# Tuning a nanobody against ribosomal protein bS6

The target, small ribosomal subunit protein bS6: MTKYEIMFILSTHLTDEEKKESVAKVEDILAKAGAQEISTEIMGERKLAYPIKKKENGYYVLTNFVIDGTKLIDVETKLNITESLLKYMIVKNEK

The starting nanobody: QVQLQESGGGLVQAGGSLRLTCALSERISSFNALGWFRQPPGKEREFVASLIWKLGFTHYTDSVKGRFTISRDNAENTLYLQMNSLKTEDTAVYYCAATDSLRPSSLGSFIYWGQGTQVTVSS

Here is the predicted structure of the unmutated complex.
């Protein structure tokens, strides 16, 4: 079991309820793949360093989790079809 | 060995501008996050700004928001901090830093550091 971080970006056009649902969806994808120690921190709306799909702002969320690394393909497969996500990045914690 | 070197510091009048430069010994794309921190006289090192380029993420401490801009140039392998409307409280040693973590403002998350460049803002 290894520590990972995911940062994901939601559209600022989503309602507060839709944002909560999207965060819960990501946490559910992780949990169903066997992730544990799931901890989410809302970073909030941020101006982008460069436009993504012509948007100048994004709603950023950071989630820490522990998972068997062989399950990450399953997680990414489900994240890639999650329409509420503009972009995401998963990185391994070095320790 | 990863090395970071800051330059562009100096003495500037309040209201003025400076552009800090950080040259990296590794490709800038090798890092997940880049940032600027500062150490005011007699104080602990504090967060200023950060950038996660792959996500288009920028973050600034409240006291510099609207005045400072973090940016990068991949071709020159360089991180910048454009500092406008400088105030005497911006006086500090400024450090560039890099990390493999996505945490955007945590001092403990940044593992590669430069030696610092002095910025002095006179009234």
């Amino acid at each position: 079991m290894t520590k990972y971080e995911i940062m994901f970006i939601l559209s600022t056009h989503l309602t507060d309820e839709e944002k909560k649902e999207s965060v819960a969806k990501v946490e559910d994808i992780l949990a169903k793949a066997g992730a544990q120690e799931i901890s989410t921190e809302i970073m909030g709306e941020r101006k982008l360093a460069y436009p993504i799909k012509k948007k100048e702002n994004g709603y950023y969320v950071l989630t820490n989790f522990v998972i068997d690394g062989t399950k990450l393909i399953d997680v990414e497969t489900k994240l890639n079809i999650t329409e509420s996500l503009l972009k995401y990045m998963i990185v391994k914690n070095e320790k | 060995q990863v090395q970071l070197q800051e330059s562009g510091g100096g003495l500037v009048q309040a209201g003025g501008s400076l552009r800090l430069t950080c040259a990296l010994s590794e490709r800038i794309s090798s890092f997940n996050a880049l940032g600027w921190f500062r150490q005011p006289p007699g104080k602990e090192r504090e967060f200023v700004a950060s950038l996660i380029w792959k996500l288009g993420f920028t973050h600034y401490t409240d006291s510099v928001k609207g005045r400072f801009t973090i940016s990068r140039d991949n071709a020159e392998n360089t991180l910048y901090l454009q500092m406008n409307s400088l105030k005497t409280e911006d006086t500090a040693v400024y450090y560039c830093a890099a990390t493999d973590s996505l945490r955007p403002s945590s001092l403990g998350s940044f593992i590669y550091w430069g030696q610092g460049t002095q910025v002095t803002v006179s009234s």

The site is mainly a strand surface, where the target's Met7, Ile9, Met89 and Val91 offer nonpolar carbon, with Glu5, Arg46 and a loop bearing Ala49 and Tyr50 nearby. The binder approaches chiefly through its CDR2 and CDR3 loops.

Every structure and binding outcome here comes from computation, not measurement. Numbering is sequential along each chain, with no antibody scheme. Mutations are always in the binder, and each round is compared with the incumbent, the best design so far.

## Round 1: Gly56Ile/Leu102Lys

Gly56 in CDR2 hydrogen-bonds backbone to backbone with target Ala49. Leu102 in CDR3 rests on target Met7, Met89 and Val91, its backbone bonding to Glu5. What does Gly56Ile/Leu102Lys do to target engagement?

Prediction: Probably much weaker engagement. No reliable pose emerges. Crowding at 56 or a charge on the nonpolar patch could be responsible.

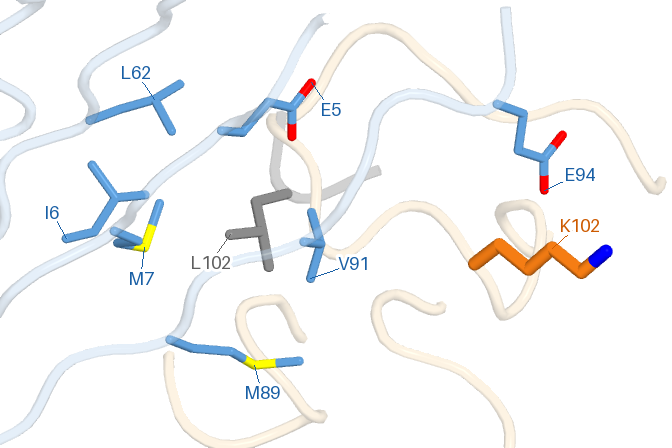
Leu102Lys near target Glu5, Met7, Met89 and Val91, with the old side chain gray, the new orange and target residues blue. Here and below, any dashes link polar atoms that lie close in one sampled model; the text follows the consensus of the predictions, so the two can differ.

## Round 2: Gly56Thr

Gly56 meets target Ala49 through its backbone. Does Gly56Thr alone make a better or a worse binder?

Prediction: A far worse binder, with no dependable placement. This close approach may leave no room for a side chain, or require backbone angles that favor glycine.

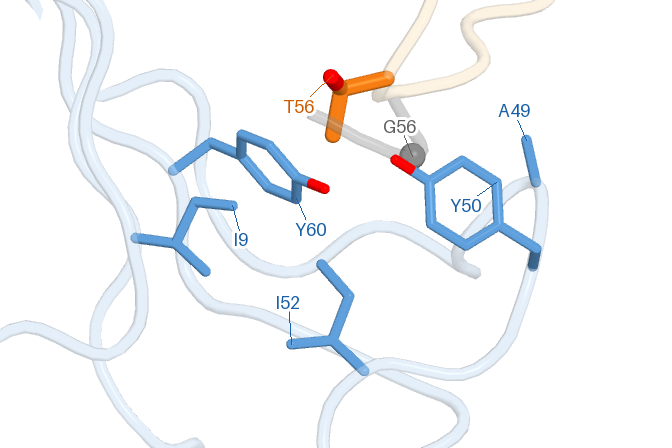
Gly56Thr near target Ala49, Tyr50 and Tyr60.

## Round 3: Leu102Pro

Leu102 supplies both nonpolar packing and a backbone bond to target Glu5. How does Leu102Pro change affinity?

Prediction: Probably lowers it sharply, leaving the pose uncertain. The patch seems to need leucine's shape; proline also constrains the backbone and cannot donate a hydrogen bond.

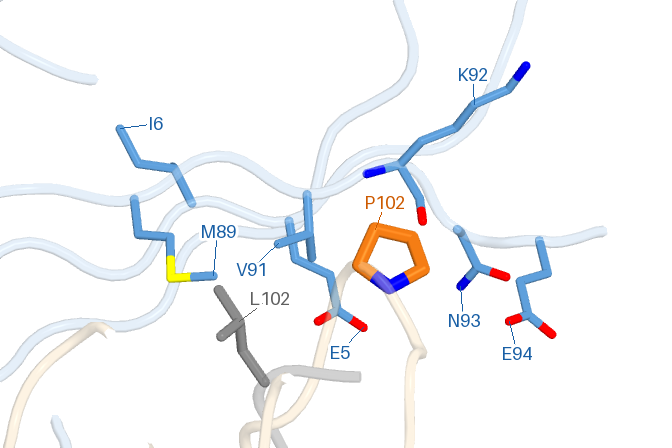
Leu102Pro near target Glu5, Met89 and Val91.

## Round 4: Asn32Tyr/Gly56His/Phe57Leu

Asn32 in CDR1 touches target Met89, Gly56 bonds to target Ala49, and Phe57 lies against target Arg46 and Tyr60. What follows for engagement when all three change?

Prediction: Probably much weaker engagement, without a credible pose. Losing Gly56 may suffice, so the other mutations cannot be judged.

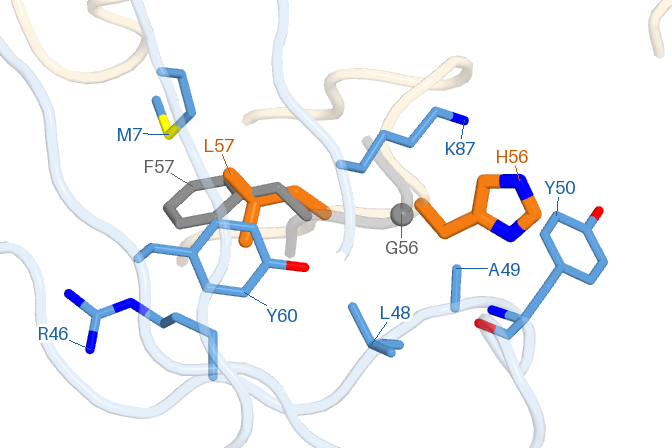
Gly56His/Phe57Leu near target Arg46, Ala49 and Tyr60.

## Round 5: Leu55Met

Leu55 in CDR2 nestles among target Met7, Ile9, Lys87, Tyr88 and Met89, its backbone bonding to Tyr60. Is the binder better or worse with Leu55Met?

Prediction: A far better binder, and the new incumbent. Met55 keeps the same partners, while binder Phe57 gains contact with target Met43. Methionine's flexible, unbranched chain plausibly fits the pocket more comfortably.

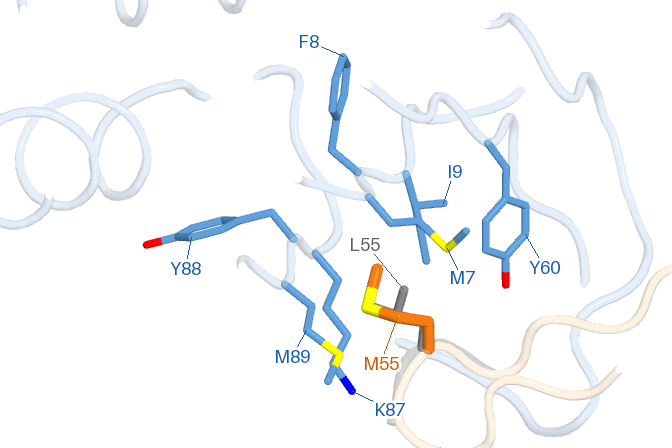
Leu55Met among target Met7, Ile9, Lys87, Tyr88 and Met89.

## Round 6: His59Lys/Asp100Asn/Ile111Asp

His59 in CDR2 hydrogen-bonds to target Arg46. In CDR3, Asp100 grazes target Val91 and Ile111 has no lasting contact. How does this trio change affinity?

Prediction: Probably raises it, and all three carry forward. Lys59 lies against target Arg46 despite their like charges, Asn100 still grazes Val91, and Asp111 brushes target Lys95. These contacts do not clearly explain the gain or single out a mutation.

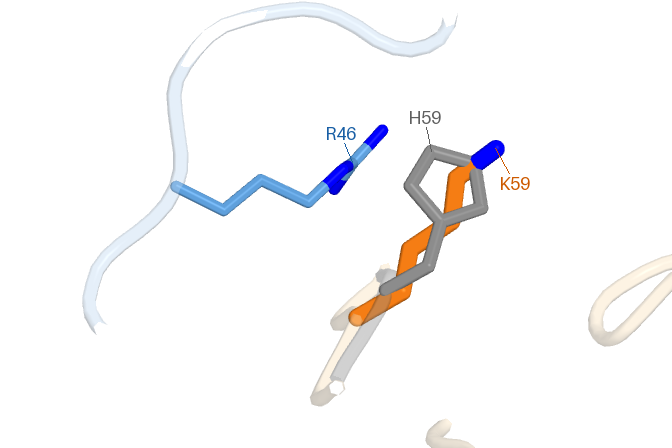
His59Lys beside target Arg46.

## Round 7: Phe57Lys/Ser101Gly/Leu102Ile

Phe57 contacts target Met7, Met43, Arg46 and Tyr60. Ser101 hydrogen-bonds to target Glu5, and Leu102 covers the nonpolar patch. What consequence do these mutations have for engagement?

Prediction: Probably much weaker engagement, with no settled pose. Losing an aromatic ring, a hydroxyl or leucine's shape could each contribute.

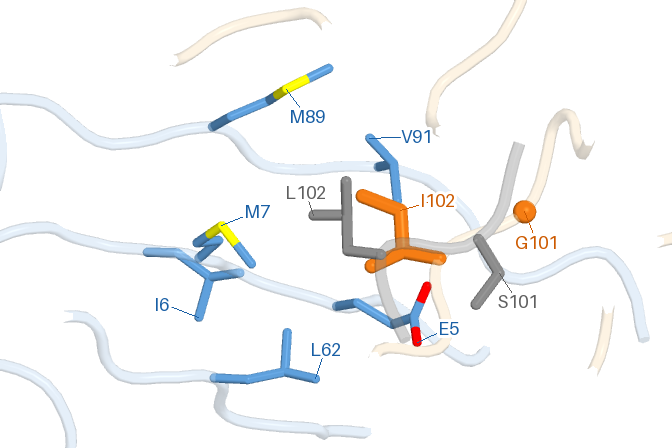
Ser101Gly/Leu102Ile near target Glu5, Met7 and Val91.

## Round 8: Leu51Phe/Leu102His

Leu51 in CDR2 makes no sustained contact, whereas Leu102 packs against target Met7, Leu62, Met89 and Val91. Does this pair make a better or a worse binder?

Prediction: A far worse binder, not reliably placed. A polar ring may suit Leu102's surroundings poorly, though Phe51 could also disturb CDR2.

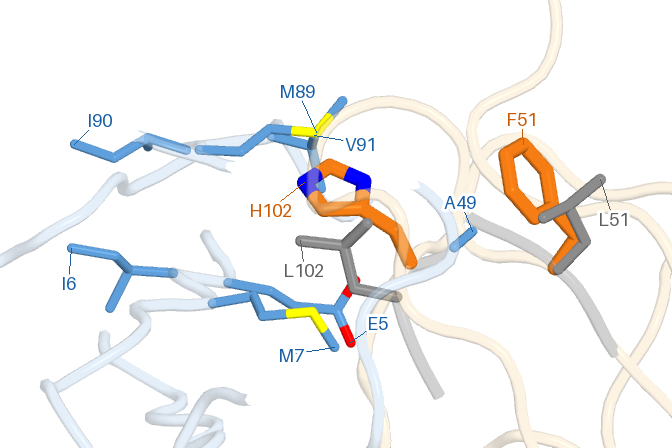
Leu51Phe/Leu102His near target Met7, Ala49, Met89 and Val91.

## Round 9: Asn32Gly/Ile52Thr/Ser101Lys

The binder's Asn32, Ile52 and Ser101 meet target Met89, Met7 and Glu5, respectively. How does replacing them change affinity?

Prediction: Probably lowers it greatly, and the pose is doubtful. Lysine could in principle pair with target Glu5, but reduced packing or the loss of serine's compact hydrogen bond may matter more.

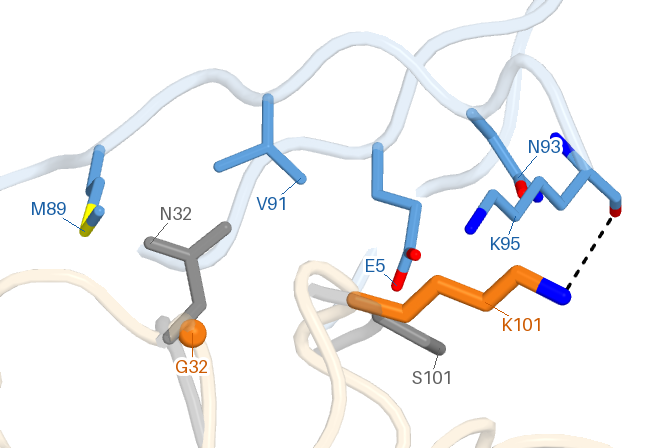
Asn32Gly/Ser101Lys near target Glu5 and Met89.

## Round 10: Ile52Ser/Asn100Ile/Ser101Tyr

Binder Ile52 leans on target Met7, Asn100 skims target Val91, and Ser101 bonds to target Glu5. What happens to engagement with these mutations?

Prediction: Probably much weaker engagement, with no trustworthy pose. As in round 9, position 52 turns polar and 101 grows; either might be costly.

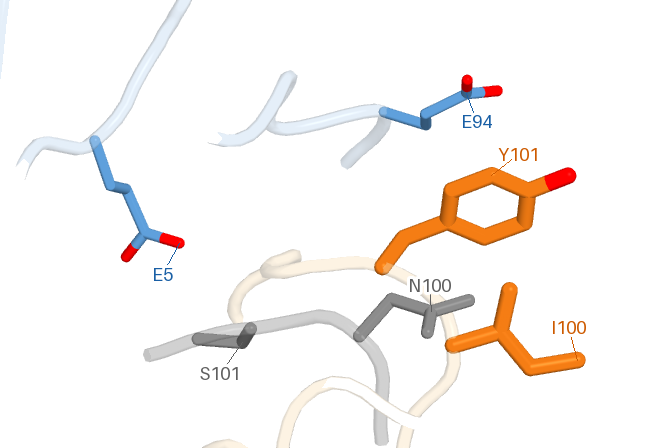
Asn100Ile/Ser101Tyr near target Glu5 and Glu94.

## Round 11: Leu107Glu

Leu107 in CDR3 has no regular target partner. Does Leu107Glu make the binder better or worse?

Prediction: Neither; it stays comparable, and the incumbent stands. Glu107 also finds no steady partner, which likely explains why the charge is tolerated.

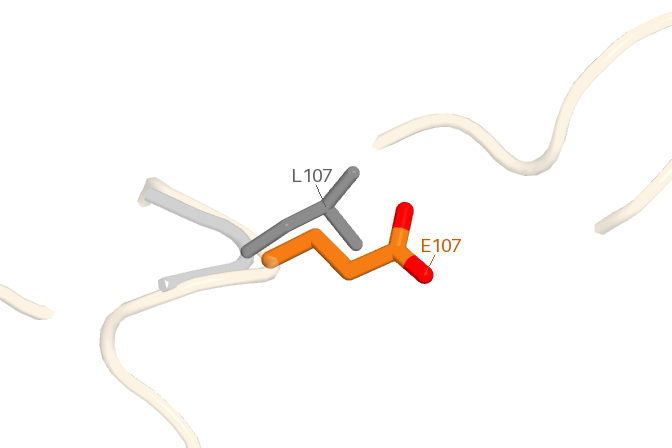
Leu107Glu, with no target residue close enough to draw.

## Round 12: Lys54Val

Lys54 in CDR2 makes backbone hydrogen bonds to target Tyr50 and Lys87 and lies along Met89. How does Lys54Val change affinity?

Prediction: Probably lowers it steeply, with no convincing pose. Short, branched valine may lose lysine's packing or distort the backbone that makes those bonds.

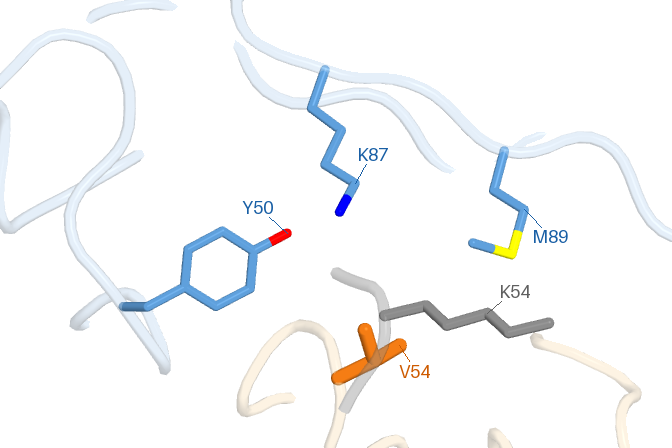
Lys54Val near target Tyr50, Lys87 and Met89.

## Round 13: Met55Phe

Met55 occupies the pocket lined by target Met7, Ile9, Lys87, Tyr88 and Met89. What does Met55Phe mean for engagement?

Prediction: Probably much weaker engagement, and no clear pose. A pocket that accepts leucine and prefers methionine may be too tight for a rigid ring.

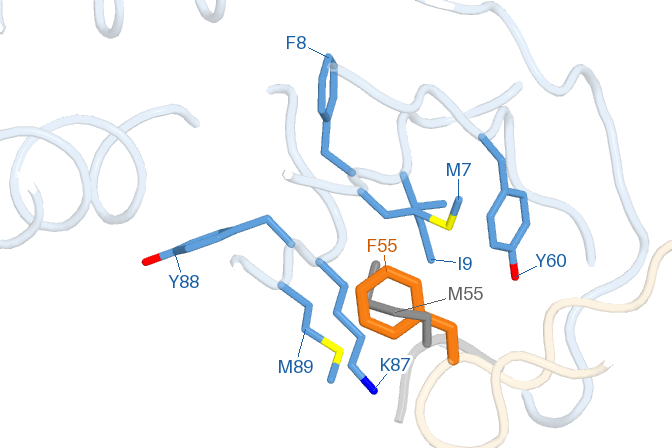
Met55Phe near target Met7, Ile9 and Tyr88.

## Round 14: Met55Tyr

Besides filling that pocket, Met55 bonds through its backbone to target Tyr60. Does Met55Tyr give a better or a worse binder?

Prediction: A far worse binder, again without a dependable pose. The ring presumably meets the same obstacle, and its hydroxyl offers no rescue.

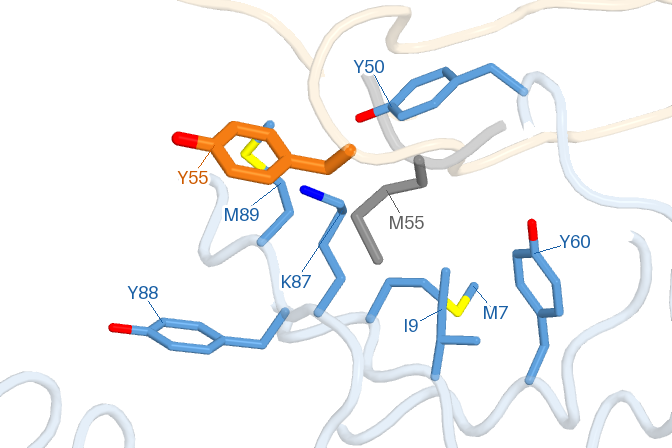
Met55Tyr near target Met7, Ile9 and Tyr60.

## Round 15: Asp111Glu

Asp111 makes only glancing contact with target Lys95. How does Asp111Glu change affinity?

Prediction: Probably leaves it about unchanged, so Asp111 stays. Glu111 has no persistent contact, suggesting that the glancing one contributes little here.

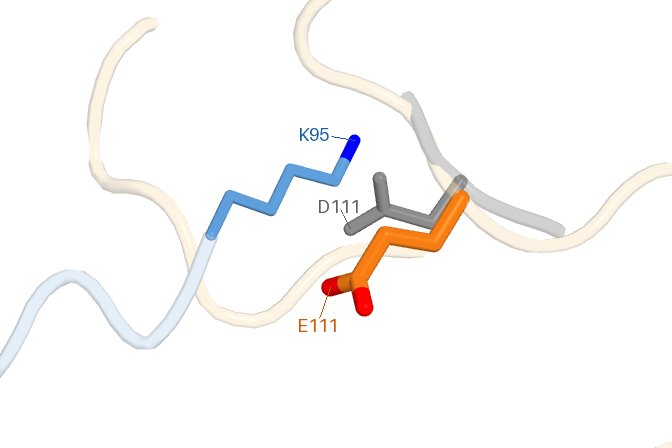
Asp111Glu near target Lys95.

## Round 16: Lys54Tyr/Met55Trp/Ser101His

Lys54 bonds to target Tyr50 and Lys87, Met55 fills its pocket, and Ser101 bonds to target Glu5. What do three aromatic replacements do to engagement?

Prediction: Probably much weaker engagement, with placement unresolved. Tryptophan exceeds the rings already tried at 55, making crowding plausible, though its effect is not isolated.

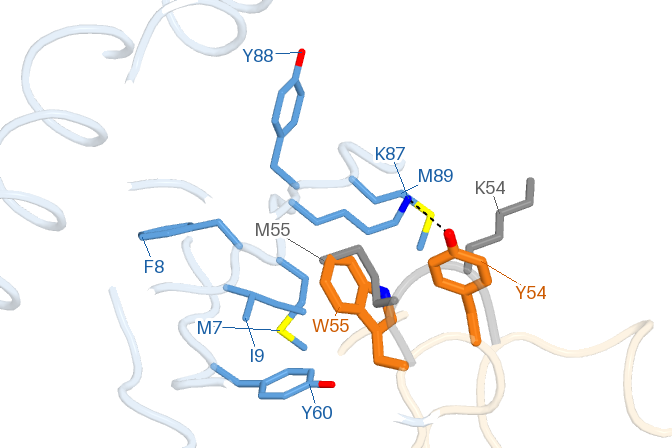
Lys54Tyr/Met55Trp near target Met7, Lys87 and Met89.

## Round 17: Gly56Gln/Thr58Leu/Arg103Tyr

Gly56 makes backbone bonds to target Ala49 and Tyr60, Thr58 skims target Arg46, Lys47 and Ala49, and Arg103 rests on target Leu62. Is the binder better or worse with these mutations?

Prediction: A far worse binder, lacking a reliable pose. Every variant that replaces Gly56 fares this way, so the other two mutations may be incidental.

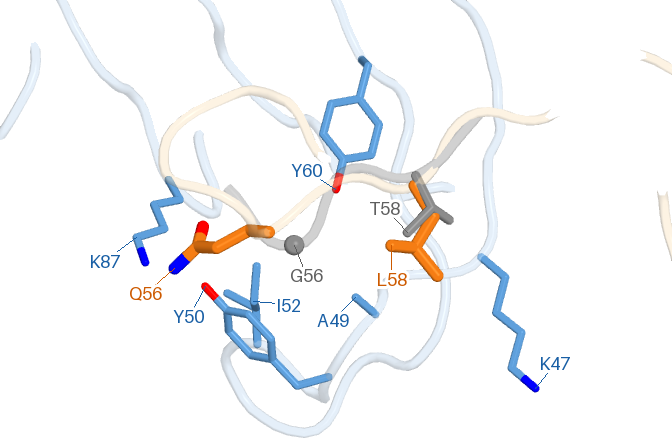
Gly56Gln/Thr58Leu near target Lys47, Ala49 and Tyr60.

## Round 18: Trp53Gln/Phe57Met/Pro104Glu

Trp53 packs against and backbone-bonds to target Tyr50, Phe57 spans target Met7, Met43, Arg46 and Tyr60, and Pro104 touches target Met43. How does this set change affinity?

Prediction: Probably lowers it greatly, and no firm pose results. Exchanging three rings for flexible chains likely sacrifices packing, but their shares cannot be separated.

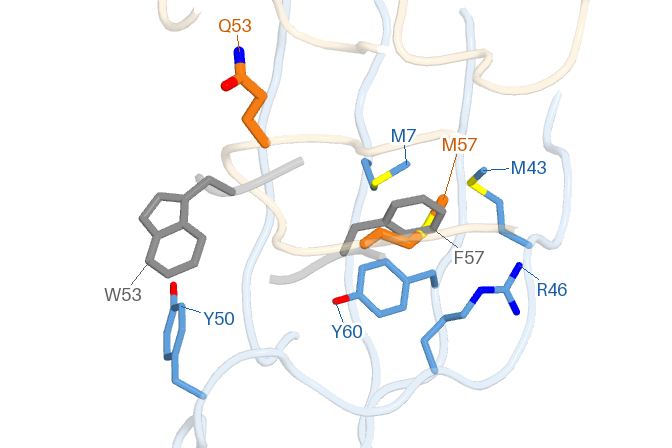
Trp53Gln/Phe57Met near target Met7, Arg46, Tyr50 and Tyr60.

## Round 19: Gly108Asp/Ser109Ala

Neither Gly108 nor Ser109 in CDR3 contacts the target consistently. What consequence does Gly108Asp/Ser109Ala have for engagement?

Prediction: Probably stronger engagement, making this the incumbent. Both new residues form backbone hydrogen bonds to target Lys95, and binder Asp111 now makes a salt bridge to it. Together the mutations may shape a more acidic loop around that lysine.

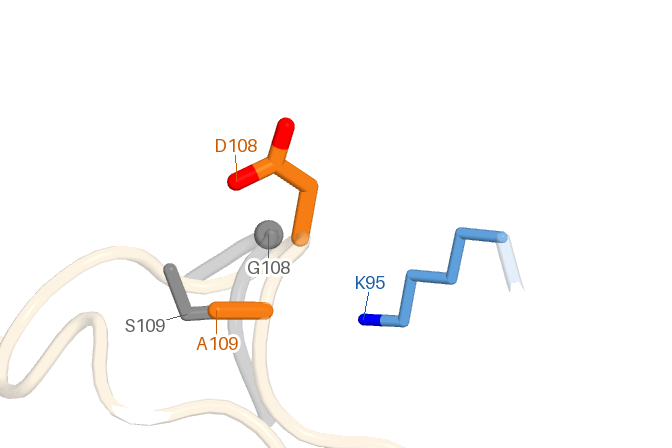
Gly108Asp/Ser109Ala near target Lys95.

## What the predictions favor

The best design carries Leu55Met/His59Lys/Asp100Asn/Gly108Asp/Ser109Ala/Ile111Asp. It is predicted to bind far better than the starting nanobody, with a confidently modelled interface.

Its sequence: QVQLQESGGGLVQAGGSLRLTCALSERISSFNALGWFRQPPGKEREFVASLIWKMGFTKYTDSVKGRFTISRDNAENTLYLQMNSLKTEDTAVYYCAATNSLRPSSLDAFDYWGQGTQVTVSS

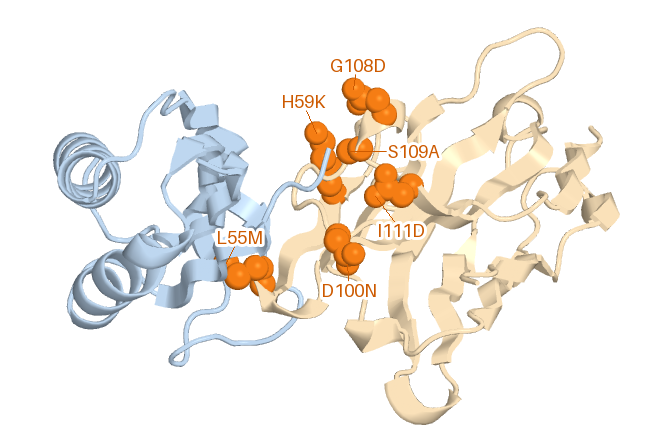
The final complex, with the target pale blue, the binder pale orange and side chains that differ from the start as orange spheres.

In CDR2, the predictions favor flexible, nonpolar methionine at 55, in the pocket around target Met7, Ile9 and Met89. Beside it, they favor long-chained Lys54 and side-chain-free Gly56, whose backbones bond to the target's Ala49 and Tyr50 loop. In CDR3, they favor leucine at 102 over target Met7, Met89 and Val91, and backbone and acidic partners for target Lys95 from positions 108, 109 and 111.

The binder's nonpolar Ile52, aromatic Trp53 and Phe57, and small, polar Ser101 also look worth keeping, although they change only alongside other residues. Position 107, away from the contact surface, tolerates a charge. The predictions argue against aromatic rings at 55, a side chain at 56, valine at 54 and giving up leucine at 102.